The target is an EthD family reductase from Nitriliruptoria.

Target sequence: MQSERPPDEAAPEGDVMARFVALYPKPDDVEAFDEYYRTTHLPIAKSWPGMTAYTVTRFSATPRGTEAPYYLMAVAEWQTDEEMAAALRSDAGVASARDAKMMASQFGVTPTMMLGDVF

Starting binder sequence: GEAEFEALLAEQRKELAKAKTDNEVVDVIRSVLDDNPGLTAKQIIRVIFVMMEHILHNELEPDDQ

Here is the predicted structure of the unmutated complex.
Amino acid sequence: MQSERPPDEAAPEGDVMARFVALYPKPDDVEAFDEYYRTTHLPIAKSWPGMTAYTVTRFSATPRGTEAPYYLMAVAEWQTDEEMAAALRSDAGVASARDAKMMASQFGVTPTMMLGDVF
Amino acid sequence: GEAEFEALLAEQRKELAKAKTDNEVVDVIRSVLDDNPGLTAKQIIRVIFVMMEHILHNELEPDDQ
């Protein structure tokens, strides 16, 4: 009776414990939004200290071919809550918030922001 | 506890309502963090999220720079 040791399956000891997620609805002017995001917002967001990953996904459609409920998702990851807190507290964190406000003003899209961790 | 932290967030929002520029919003948040050095990392993140939401959802006056 009993497996005393897990098999060779190591628990995922991911380096990433904390996530910040932003979901943007589809802007009316997708081309202008994409250009601004690529040239202005991304450099600001990529300057956040200590991130282990920063990933951006554009959604094109649902599996049924209908419009996706969101257009763009950004996910930033850190190893610990402490590193995430330091990044969001930094000047880069403030600059990212100011730029999100600029995008809301220019493109009419406001991100839904969420905090999470690795499951 | 959590009730005390929620009261802190409520006070922070009152101070944020007085801020007229993004820099003033940042200053409110920095004061909250400086005055409460015992906050956990998760609590610090929540304080900063309130700042980020305030900046995002309010049309404030431009900073002098």
């Amino acid at each position: 009776m009993q497996s005393e040791r897990p098999p060779d399956e190591a628990a995922p000891e991911g380096d990433v414990m904390a996530r910040f997620v932003a979901l943007y609805p589809k802007p009316d002017d997708v081309e202008a939004f994409d250009e601004y995001y690529r040239t202005t917002h991304l450099p600001i967001a990529k300057s956040w200290p200590g991130m282990t990953a920063y990933t951006v996904t554009r959604f094109s459609a649902t599996p049924r071919g209908t419009e996706a409920p969101y257009y763009l998702m950004a996910v930033a990851e850190w190893q610990t809550d402490e590193e995430m807190a330091a990044a969001l507290r930094s000047d880069a964190g403030v600059a990212s918030a100011r730029d999100a406000k600029m995008m809301a003003s220019q493109f009419g899209v406001t991100p839904t922001m969420m905090l999470g961790d690795v499951f | 506890g959590e009730a005390e932290f929620e009261a802190l967030l409520a006070e922070q929002r009152k101070e944020l309502a007085k801020a007229k520029t993004d820099n003033e919003v940042v200053d409110v948040i920095r004061s909250v963090l400086d005055d409460n050095p015992g906050l956990t990392a998760k609590q610090i993140i929540r304080v900063i999220f309130v700042m980020m939401e305030h900046i995002l959802h309010n049309e404030l006056e431009p900073d002098d720079q």

All structures and binding effects described here were computed, and none was measured.

## Round 1: Asp22Tyr and Phe49Lys

The starting binder, the first parent, received Asp22Tyr in helix 2 and Phe49Lys in helix 3. Asp22 had formed a salt bridge with target Lys101, while Phe49 lay against target Phe20, Met113 and Leu115. Versus the parent, the variant was predicted to be the weaker binder and was dropped.

Tyr22 rested on target Arg98, and Lys49 kept only Leu115. Placing a charge on a hydrophobic patch was probably costly, although the two changes were not separated.

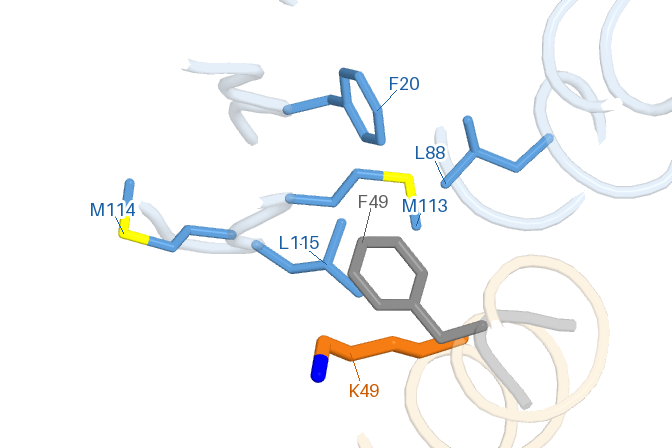
Phe49Lys is shown with target Phe20, Met113 and Leu115, with the old side chain gray, the new one orange and target residues blue. Dashes in these pictures mark polar contacts in a single prediction; only those that persist from model to model count as bonds in the text.

## Round 2: Val26Met and Phe49Tyr

Val26Met altered the helix 2 residue touching target Val94, and Phe49Tyr added a hydroxyl to the ring on the hydrophobic patch. Predicted engagement with the target faded, so the parent stayed.

Met26 reached target Val94 and Arg98, but Tyr49 held only Met113, and binder Lys42 lost its salt bridge to target Asp81. The patch may have accommodated the polar hydroxyl poorly.

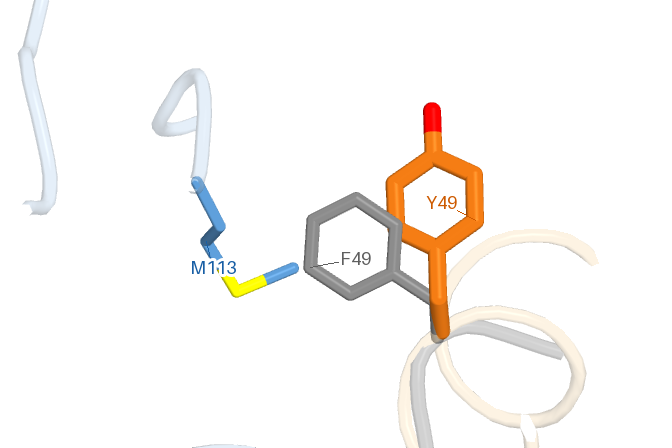
Phe49Tyr is shown beside target Met113, with the old binder laid onto the new pose.

## Round 3: His57Asn and Leu60Glu

His57Asn in helix 3 and Leu60Glu in the following loop replaced residues that only grazed target Thr110 and Lys101, respectively. Under these changes, modelled binding was essentially unaffected, and neither was kept.

Asn57 found no stable partner, and Glu60 still just brushed Lys101. Both positions seemed too peripheral to matter much.

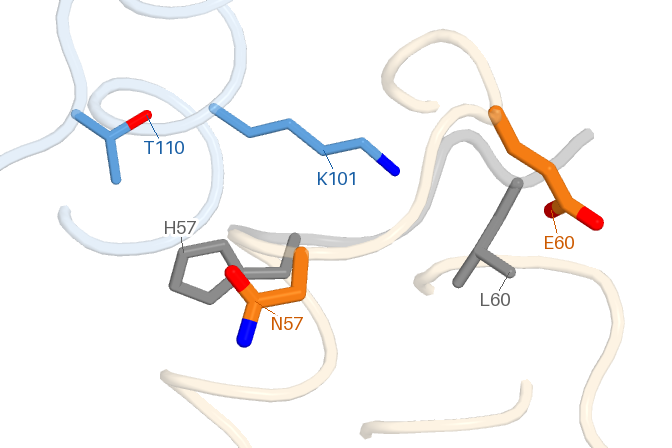
Leu60Glu and His57Asn are shown with target Lys101 and Thr110.

## Round 4: Ile45Arg and Phe49Leu

Ile45Arg replaced a helix 3 residue lying against target Asp81, Met84, Ala85 and Leu115, while Phe49Leu removed the ring from the hydrophobic patch. The pair had a roughly neutral influence on predicted binding and was not adopted.

Arg45 formed salt bridges with target Asp81 and Asp117, and Leu49 retained Met113 and Leu115. However, the binder shifted, and its Asp22, Asn23 and Val26 lost their original contacts. Gains in one region plausibly offset losses in another.

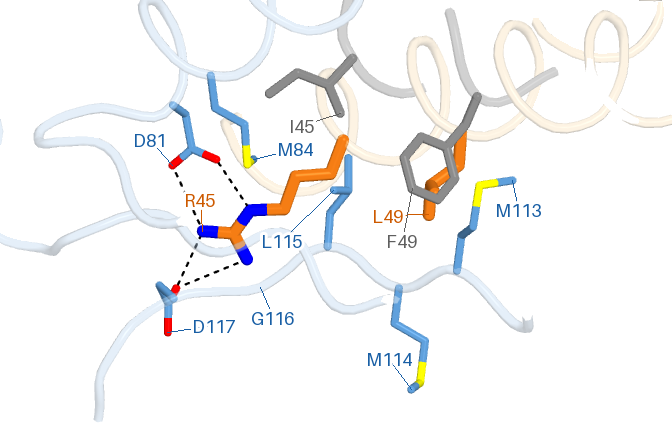
Ile45Arg and Phe49Leu are shown with target Asp81, Met113, Leu115 and Asp117.

## Round 5: Asn58Trp

Asn58Trp changed a loop residue that had a backbone hydrogen bond to target Lys101. The variant was expected to bind about as well as the parent, which remained in place.

Trp58 made only glancing contact with Lys101. A large ring offers little without a surface to cover, and the hydrogen bond appeared dispensable.

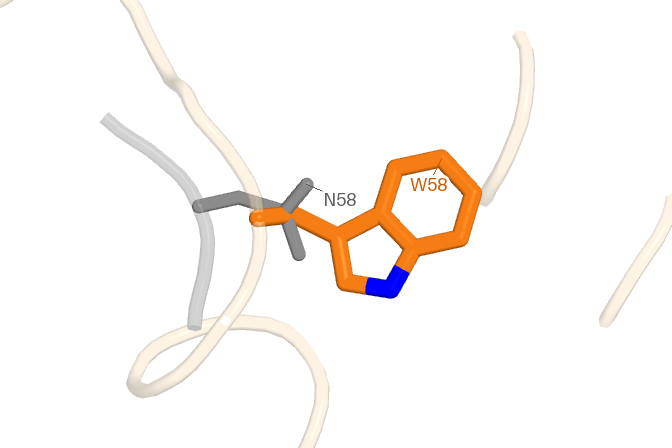
Asn58Trp is shown with no target residue near enough to draw.

## Round 6: Ile55Tyr and Leu56Val

Ile55Tyr and Leu56Val altered the end of helix 3. Ile55 had touched target Ala97 and Lys101, and Leu56 had touched target Ala100, Thr110 and Pro111. Computed engagement remained steady, and the parent was retained.

Tyr55 added target Arg98, while Val56 traded Ala100 for Met113. Elsewhere, some contacts formed and others broke, suggesting a rearrangement with no net benefit.

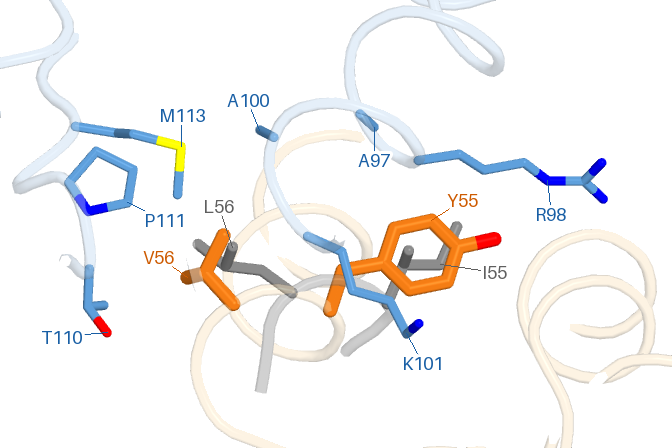
Leu56Val and Ile55Tyr are shown with target Ala97, Arg98, Lys101, Pro111 and Met113.

## Round 7: Asp22Asn and Asp63Tyr

Asp22Asn removed the charge paired with target Lys101, and Asp63Tyr, in the binder's tail, removed the one paired with target Arg98. Under these changes, predicted binding was worse, and both were discarded.

Asn22 merely skimmed Arg98, and Tyr63 had no lasting contact. Giving up two salt bridges to this basic stretch, with no packing in return, was the likely cost.

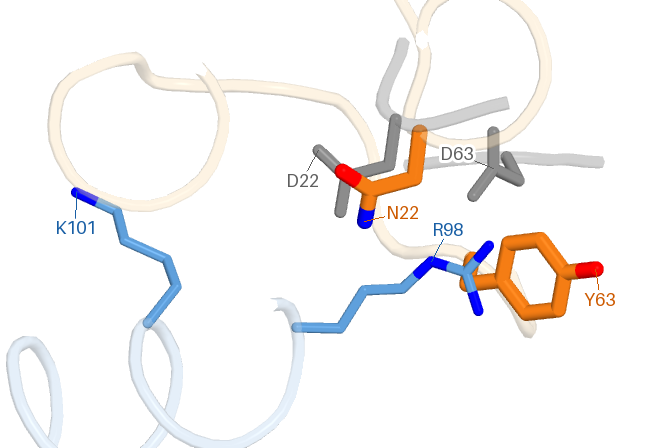
Asp22Asn and Asp63Tyr are shown with target Arg98 and Lys101.

## Round 8: Asp34Glu

Asp34Glu lengthened a helix 2 side chain that formed a salt bridge with target Arg89. Its influence on modelled binding was neutral, and it was not carried forward.

Glu34 kept the charge but lost the contact. That bridge probably contributed little, as is common for ion pairs exposed to water.

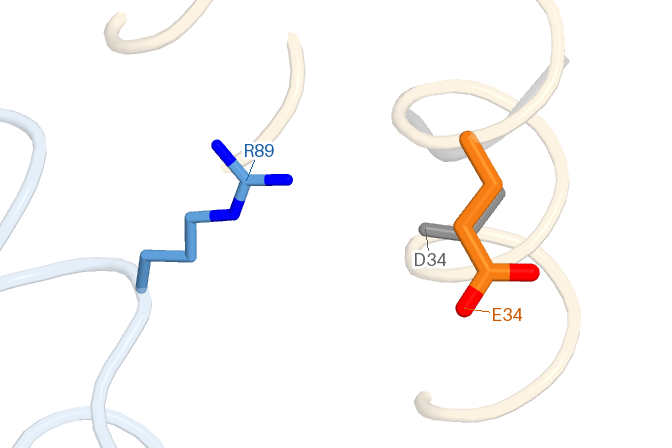
Asp34Glu is shown with target Arg89.

## Round 9: Ile48Val and Phe49Met

Ile48Val trimmed the helix 3 residue against target Leu88 and Arg89, and Phe49Met replaced the ring over target Phe20, Met113 and Leu115. The variant was predicted to be the stronger binder and became the parent.

Both new residues kept those partners. Binder Met51 gained target Val94, and binder Met52 exchanged target Phe20 for Gly93. A smaller valine beside a flexible methionine may have let the helix settle more comfortably, but neither change could be credited alone.

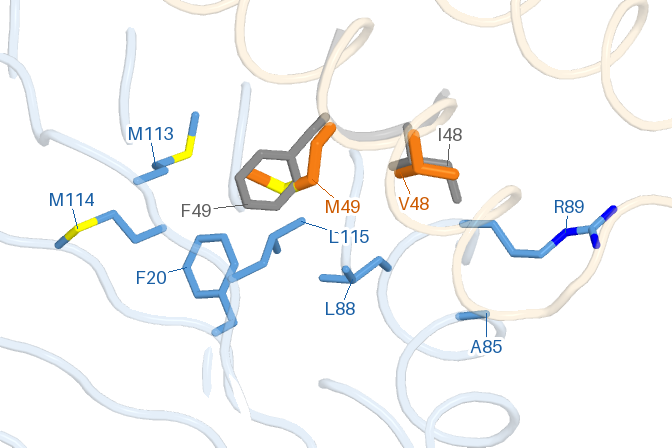
Phe49Met and Ile48Val are shown with target Phe20, Leu88, Arg89, Met113 and Leu115.

## Round 10: Met49Phe and Leu56His

On the new parent, Met49Phe restored the ring at the hydrophobic patch, and Leu56His replaced the leucine against target Ala100, Thr110 and Pro111. Predicted engagement faded sharply, and the variant was dropped.

Phe49 touched only target Met113, and His56 only Ala100. The more polar histidine probably suited its site poorly, and the returning ring may have fitted less well beside binder Val48.

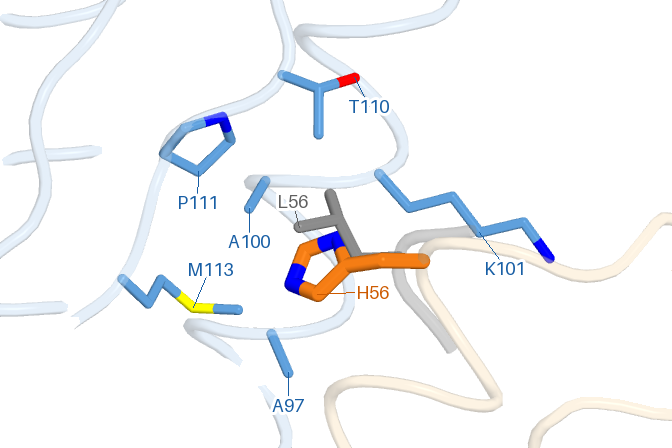
Leu56His is shown with target Ala100, Thr110, Pro111 and Met113.

## Round 11: Asp22Ser and Ile55Gly

Asp22Ser removed the acid paired with target Lys101, and Ile55Gly deleted the side chain against target Ala97 and Lys101. Under these changes, computed binding was far worse, so the parent stood.

Both new residues scarcely reached the target, and binder Met51 and Met52 lost contacts too. Glycine offers almost no packing surface and tends to destabilize helices, which could explain much of the decline.

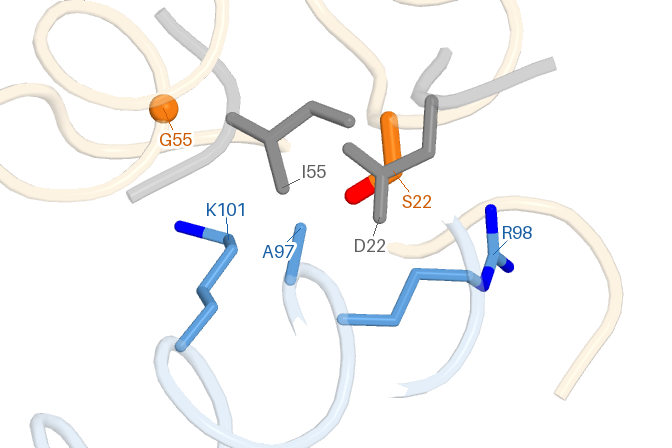
Ile55Gly and Asp22Ser are shown with target Ala97, Arg98 and Lys101.

## Round 12: Val26Ile and Leu33Glu

In helix 2, Val26Ile enlarged the residue on target Val94, and Leu33Glu put an acid where leucine had leaned on target Arg89. The pair disfavored binding in the model and was set aside.

Ile26 kept Val94, and Glu33 added a salt bridge to Arg89, but binder Asp22 and Asp63 lost theirs. The new ion pair may not have repaid those losses and the cost of stripping water from glutamate.

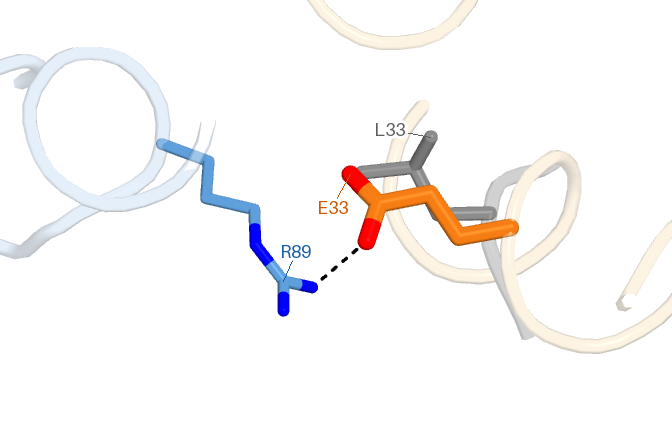
Leu33Glu is shown with target Arg89.

## Round 13: Leu33Ala and Glu53Ala

Leu33Ala shortened the side chain against target Arg89, and Glu53Ala shortened the helix 3 side chain against target Met113. Versus the parent, the variant was predicted to be a much weaker binder and was rejected.

Each alanine fell almost out of reach of its partner. At least one of these packing contacts therefore seemed important. Even charged residues such as arginine and glutamate have carbon chains that provide useful packing surface.

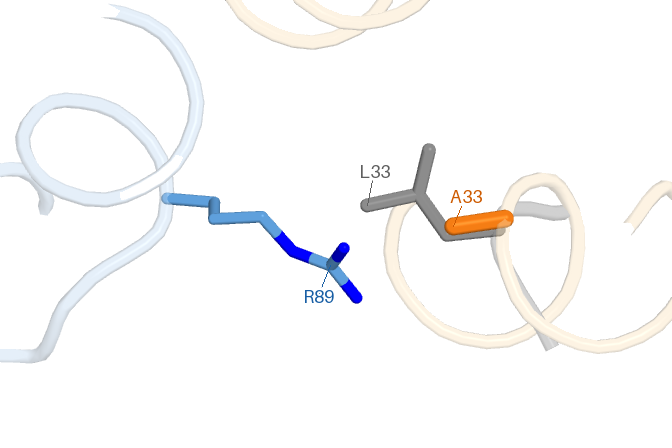
Leu33Ala is shown with target Arg89.

## Round 14: Leu56Phe

Leu56Phe placed a ring where leucine had met target Ala100, Thr110 and Pro111. Modelled engagement held steady, and leucine was retained.

Phe56 kept all three partners and added target Lys101 and Met113, while binder Met51 and Met52 lost some contacts. The site apparently had room for a larger hydrophobic residue without rewarding it.

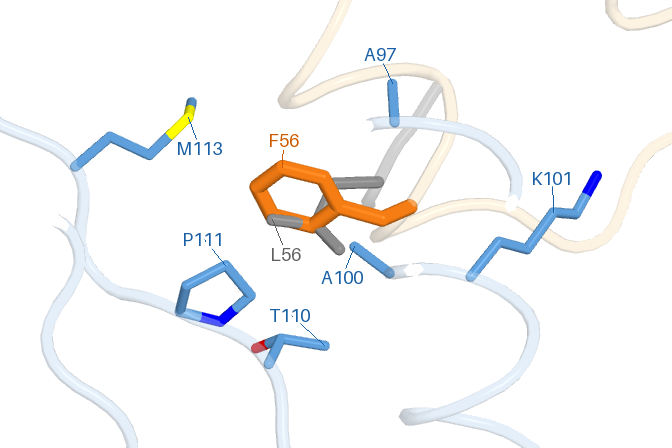
Leu56Phe is shown with target Ala100, Lys101, Thr110, Pro111 and Met113.

## Round 15: Arg30Phe and Ile44Leu

Arg30Phe replaced the helix 2 arginine paired with target Asp91, and Ile44Leu reshaped the helix 3 residue on target Ala85. Under these changes, predicted binding was far worse, and neither was kept.

Leu44 still touched Ala85, whereas Phe30 lay against target Arg89. The missing salt bridge to Asp91 was the likelier cause, although an effect of Leu44 could not be excluded.

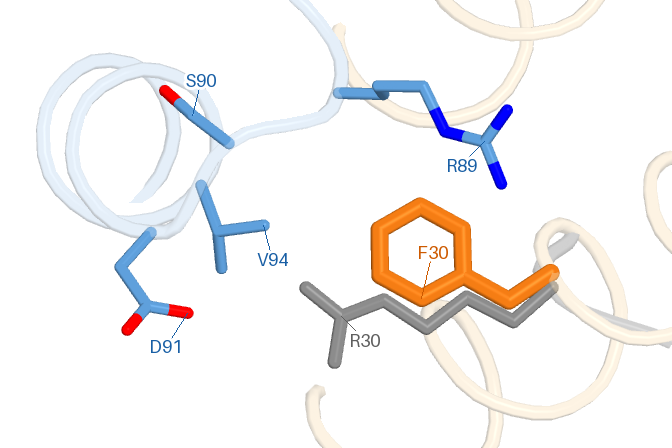
Arg30Phe is shown with target Arg89, Ser90, Asp91 and Val94.

## Round 16: Ala41Arg

Ala41Arg introduced a long, charged side chain early in helix 3, where alanine had sat against target Asp81 and Glu82. The change strongly disfavored computed binding and was discarded.

Arg41 formed a salt bridge with Glu82, but binder Asp22, Val26 and Arg30 lost target Lys101, Val94 and Asp91, respectively. Extra bulk at this close approach probably pried helix 2 away from its partners.

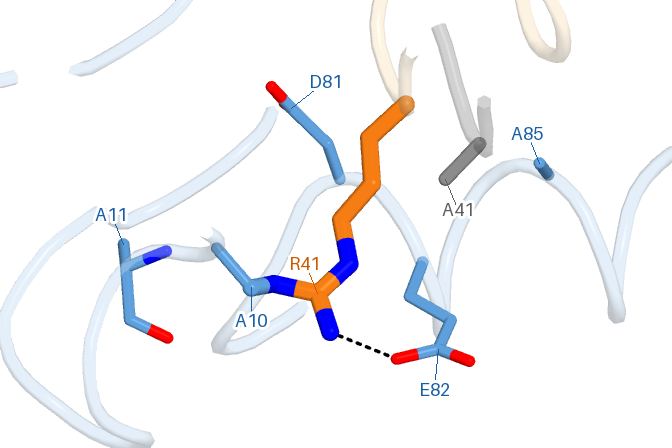
Ala41Arg is shown with target Asp81, Glu82 and Ala85.

## Round 17: Arg30His and Met49Ile

Arg30His changed the partner of target Asp91, and Met49Ile put a branched residue where methionine had covered target Phe20, Met113 and Leu115. The variant was expected to bind more weakly than the parent, which stayed.

His30 only brushed target Arg89, and Ile49 lost Met113. This second decline without Arg30 supported a role for its salt bridge, though reduced coverage of the patch may also have contributed.

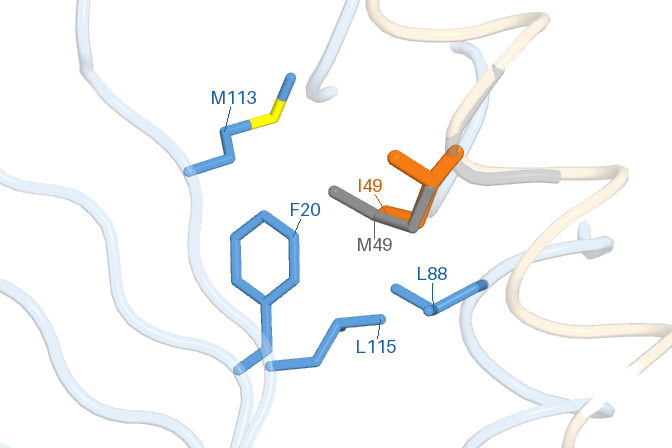
Met49Ile is shown with target Phe20, Leu88, Met113 and Leu115.

## Round 18: Val26Trp and Lys42His

Val26Trp greatly enlarged the residue on target Val94, and Lys42His replaced a helix 3 lysine that lay against target Asp81 and formed a salt bridge with it. Predicted engagement faded, and the pair was dropped.

Trp26 gained no further partner, His42 made just a hydrogen bond to Asp81, and binder Arg30 lost target Asp91. The bulky ring may have disturbed that neighboring bridge, while mostly neutral histidine was probably a poor substitute for lysine.

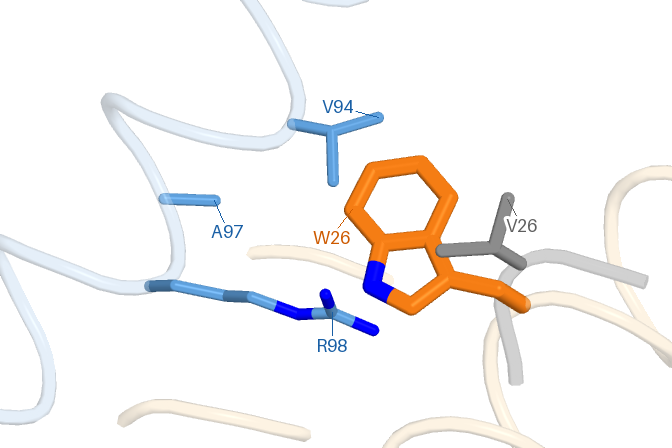
Val26Trp is shown with target Val94, Ala97 and Arg98.

## Round 19: Asp22Phe

Asp22Phe exchanged the acid paired with target Lys101 for a hydrophobic ring. Under this change, predicted binding was better, and it was kept.

Phe22 spread across target Val94, Ala97 and Arg98. Binder Leu56 gained target Met113, although binder Met51 and Met52 lost some contacts. Covering this face of the target helix apparently outweighed the salt bridge. The result also hinted that Lys49, more than the aromatic Tyr22, had been the problem in round 1.

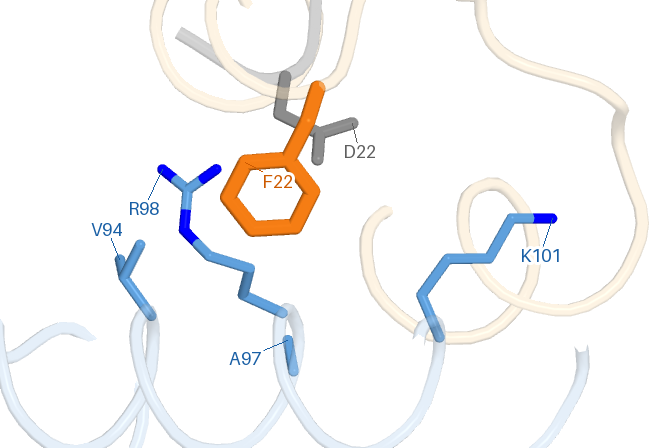
Asp22Phe is shown with target Val94, Ala97, Arg98 and Lys101.

## The final design

The best design carried Asp22Phe, Ile48Val and Phe49Met. It was predicted to bind far better than the start, and its interface was modelled with confidence.

Final binder sequence: GEAEFEALLAEQRKELAKAKTFNEVVDVIRSVLDDNPGLTAKQIIRVVMVMMEHILHNELEPDDQ

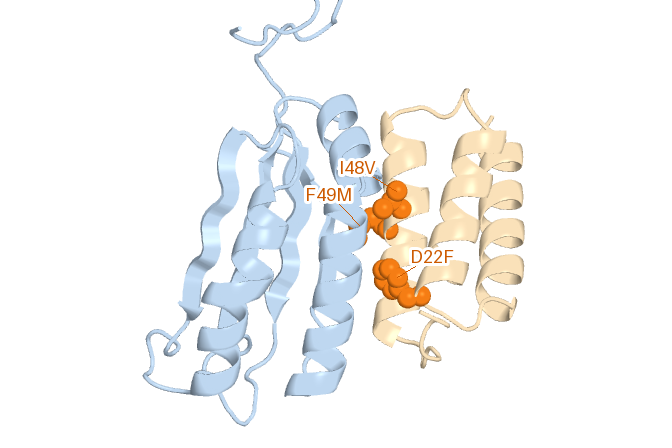
The whole final complex is shown with the target pale blue, the binder pale orange and side chains that differ from the start as orange spheres.

## What this target wants from a binder

The predictions favored a largely hydrophobic face on binder helix 3. Val48 against target Leu88 and Arg89, together with Met49 over target Phe20, Met113 and Leu115, was the best pairing tried. Binder Ile45, Met52, Ile55 and Leu56 extended that face, and position 56 also tolerated phenylalanine. On helix 2, the clearest preference was for phenylalanine at position 22, covering target Val94, Ala97 and Arg98.

Around this core, the predictions favored keeping binder Ala41 small and Arg30 paired with target Asp91. They also supported Lys42 near target Asp81, Asp63 near target Arg98, Val26 on target Val94, and the packing of Leu33 and Glu53 against target Arg89 and Met113. Apart from Ala41, these preferences rested on paired changes and were less certain.

The choices to avoid, with the same caution for paired changes, were lysine or tyrosine at binder position 49, glycine at 55, histidine at 56 and arginine at 41. No variant whose new side chain formed a salt bridge improved predicted binding, so the results favored covering nonpolar surface while keeping both helices seated.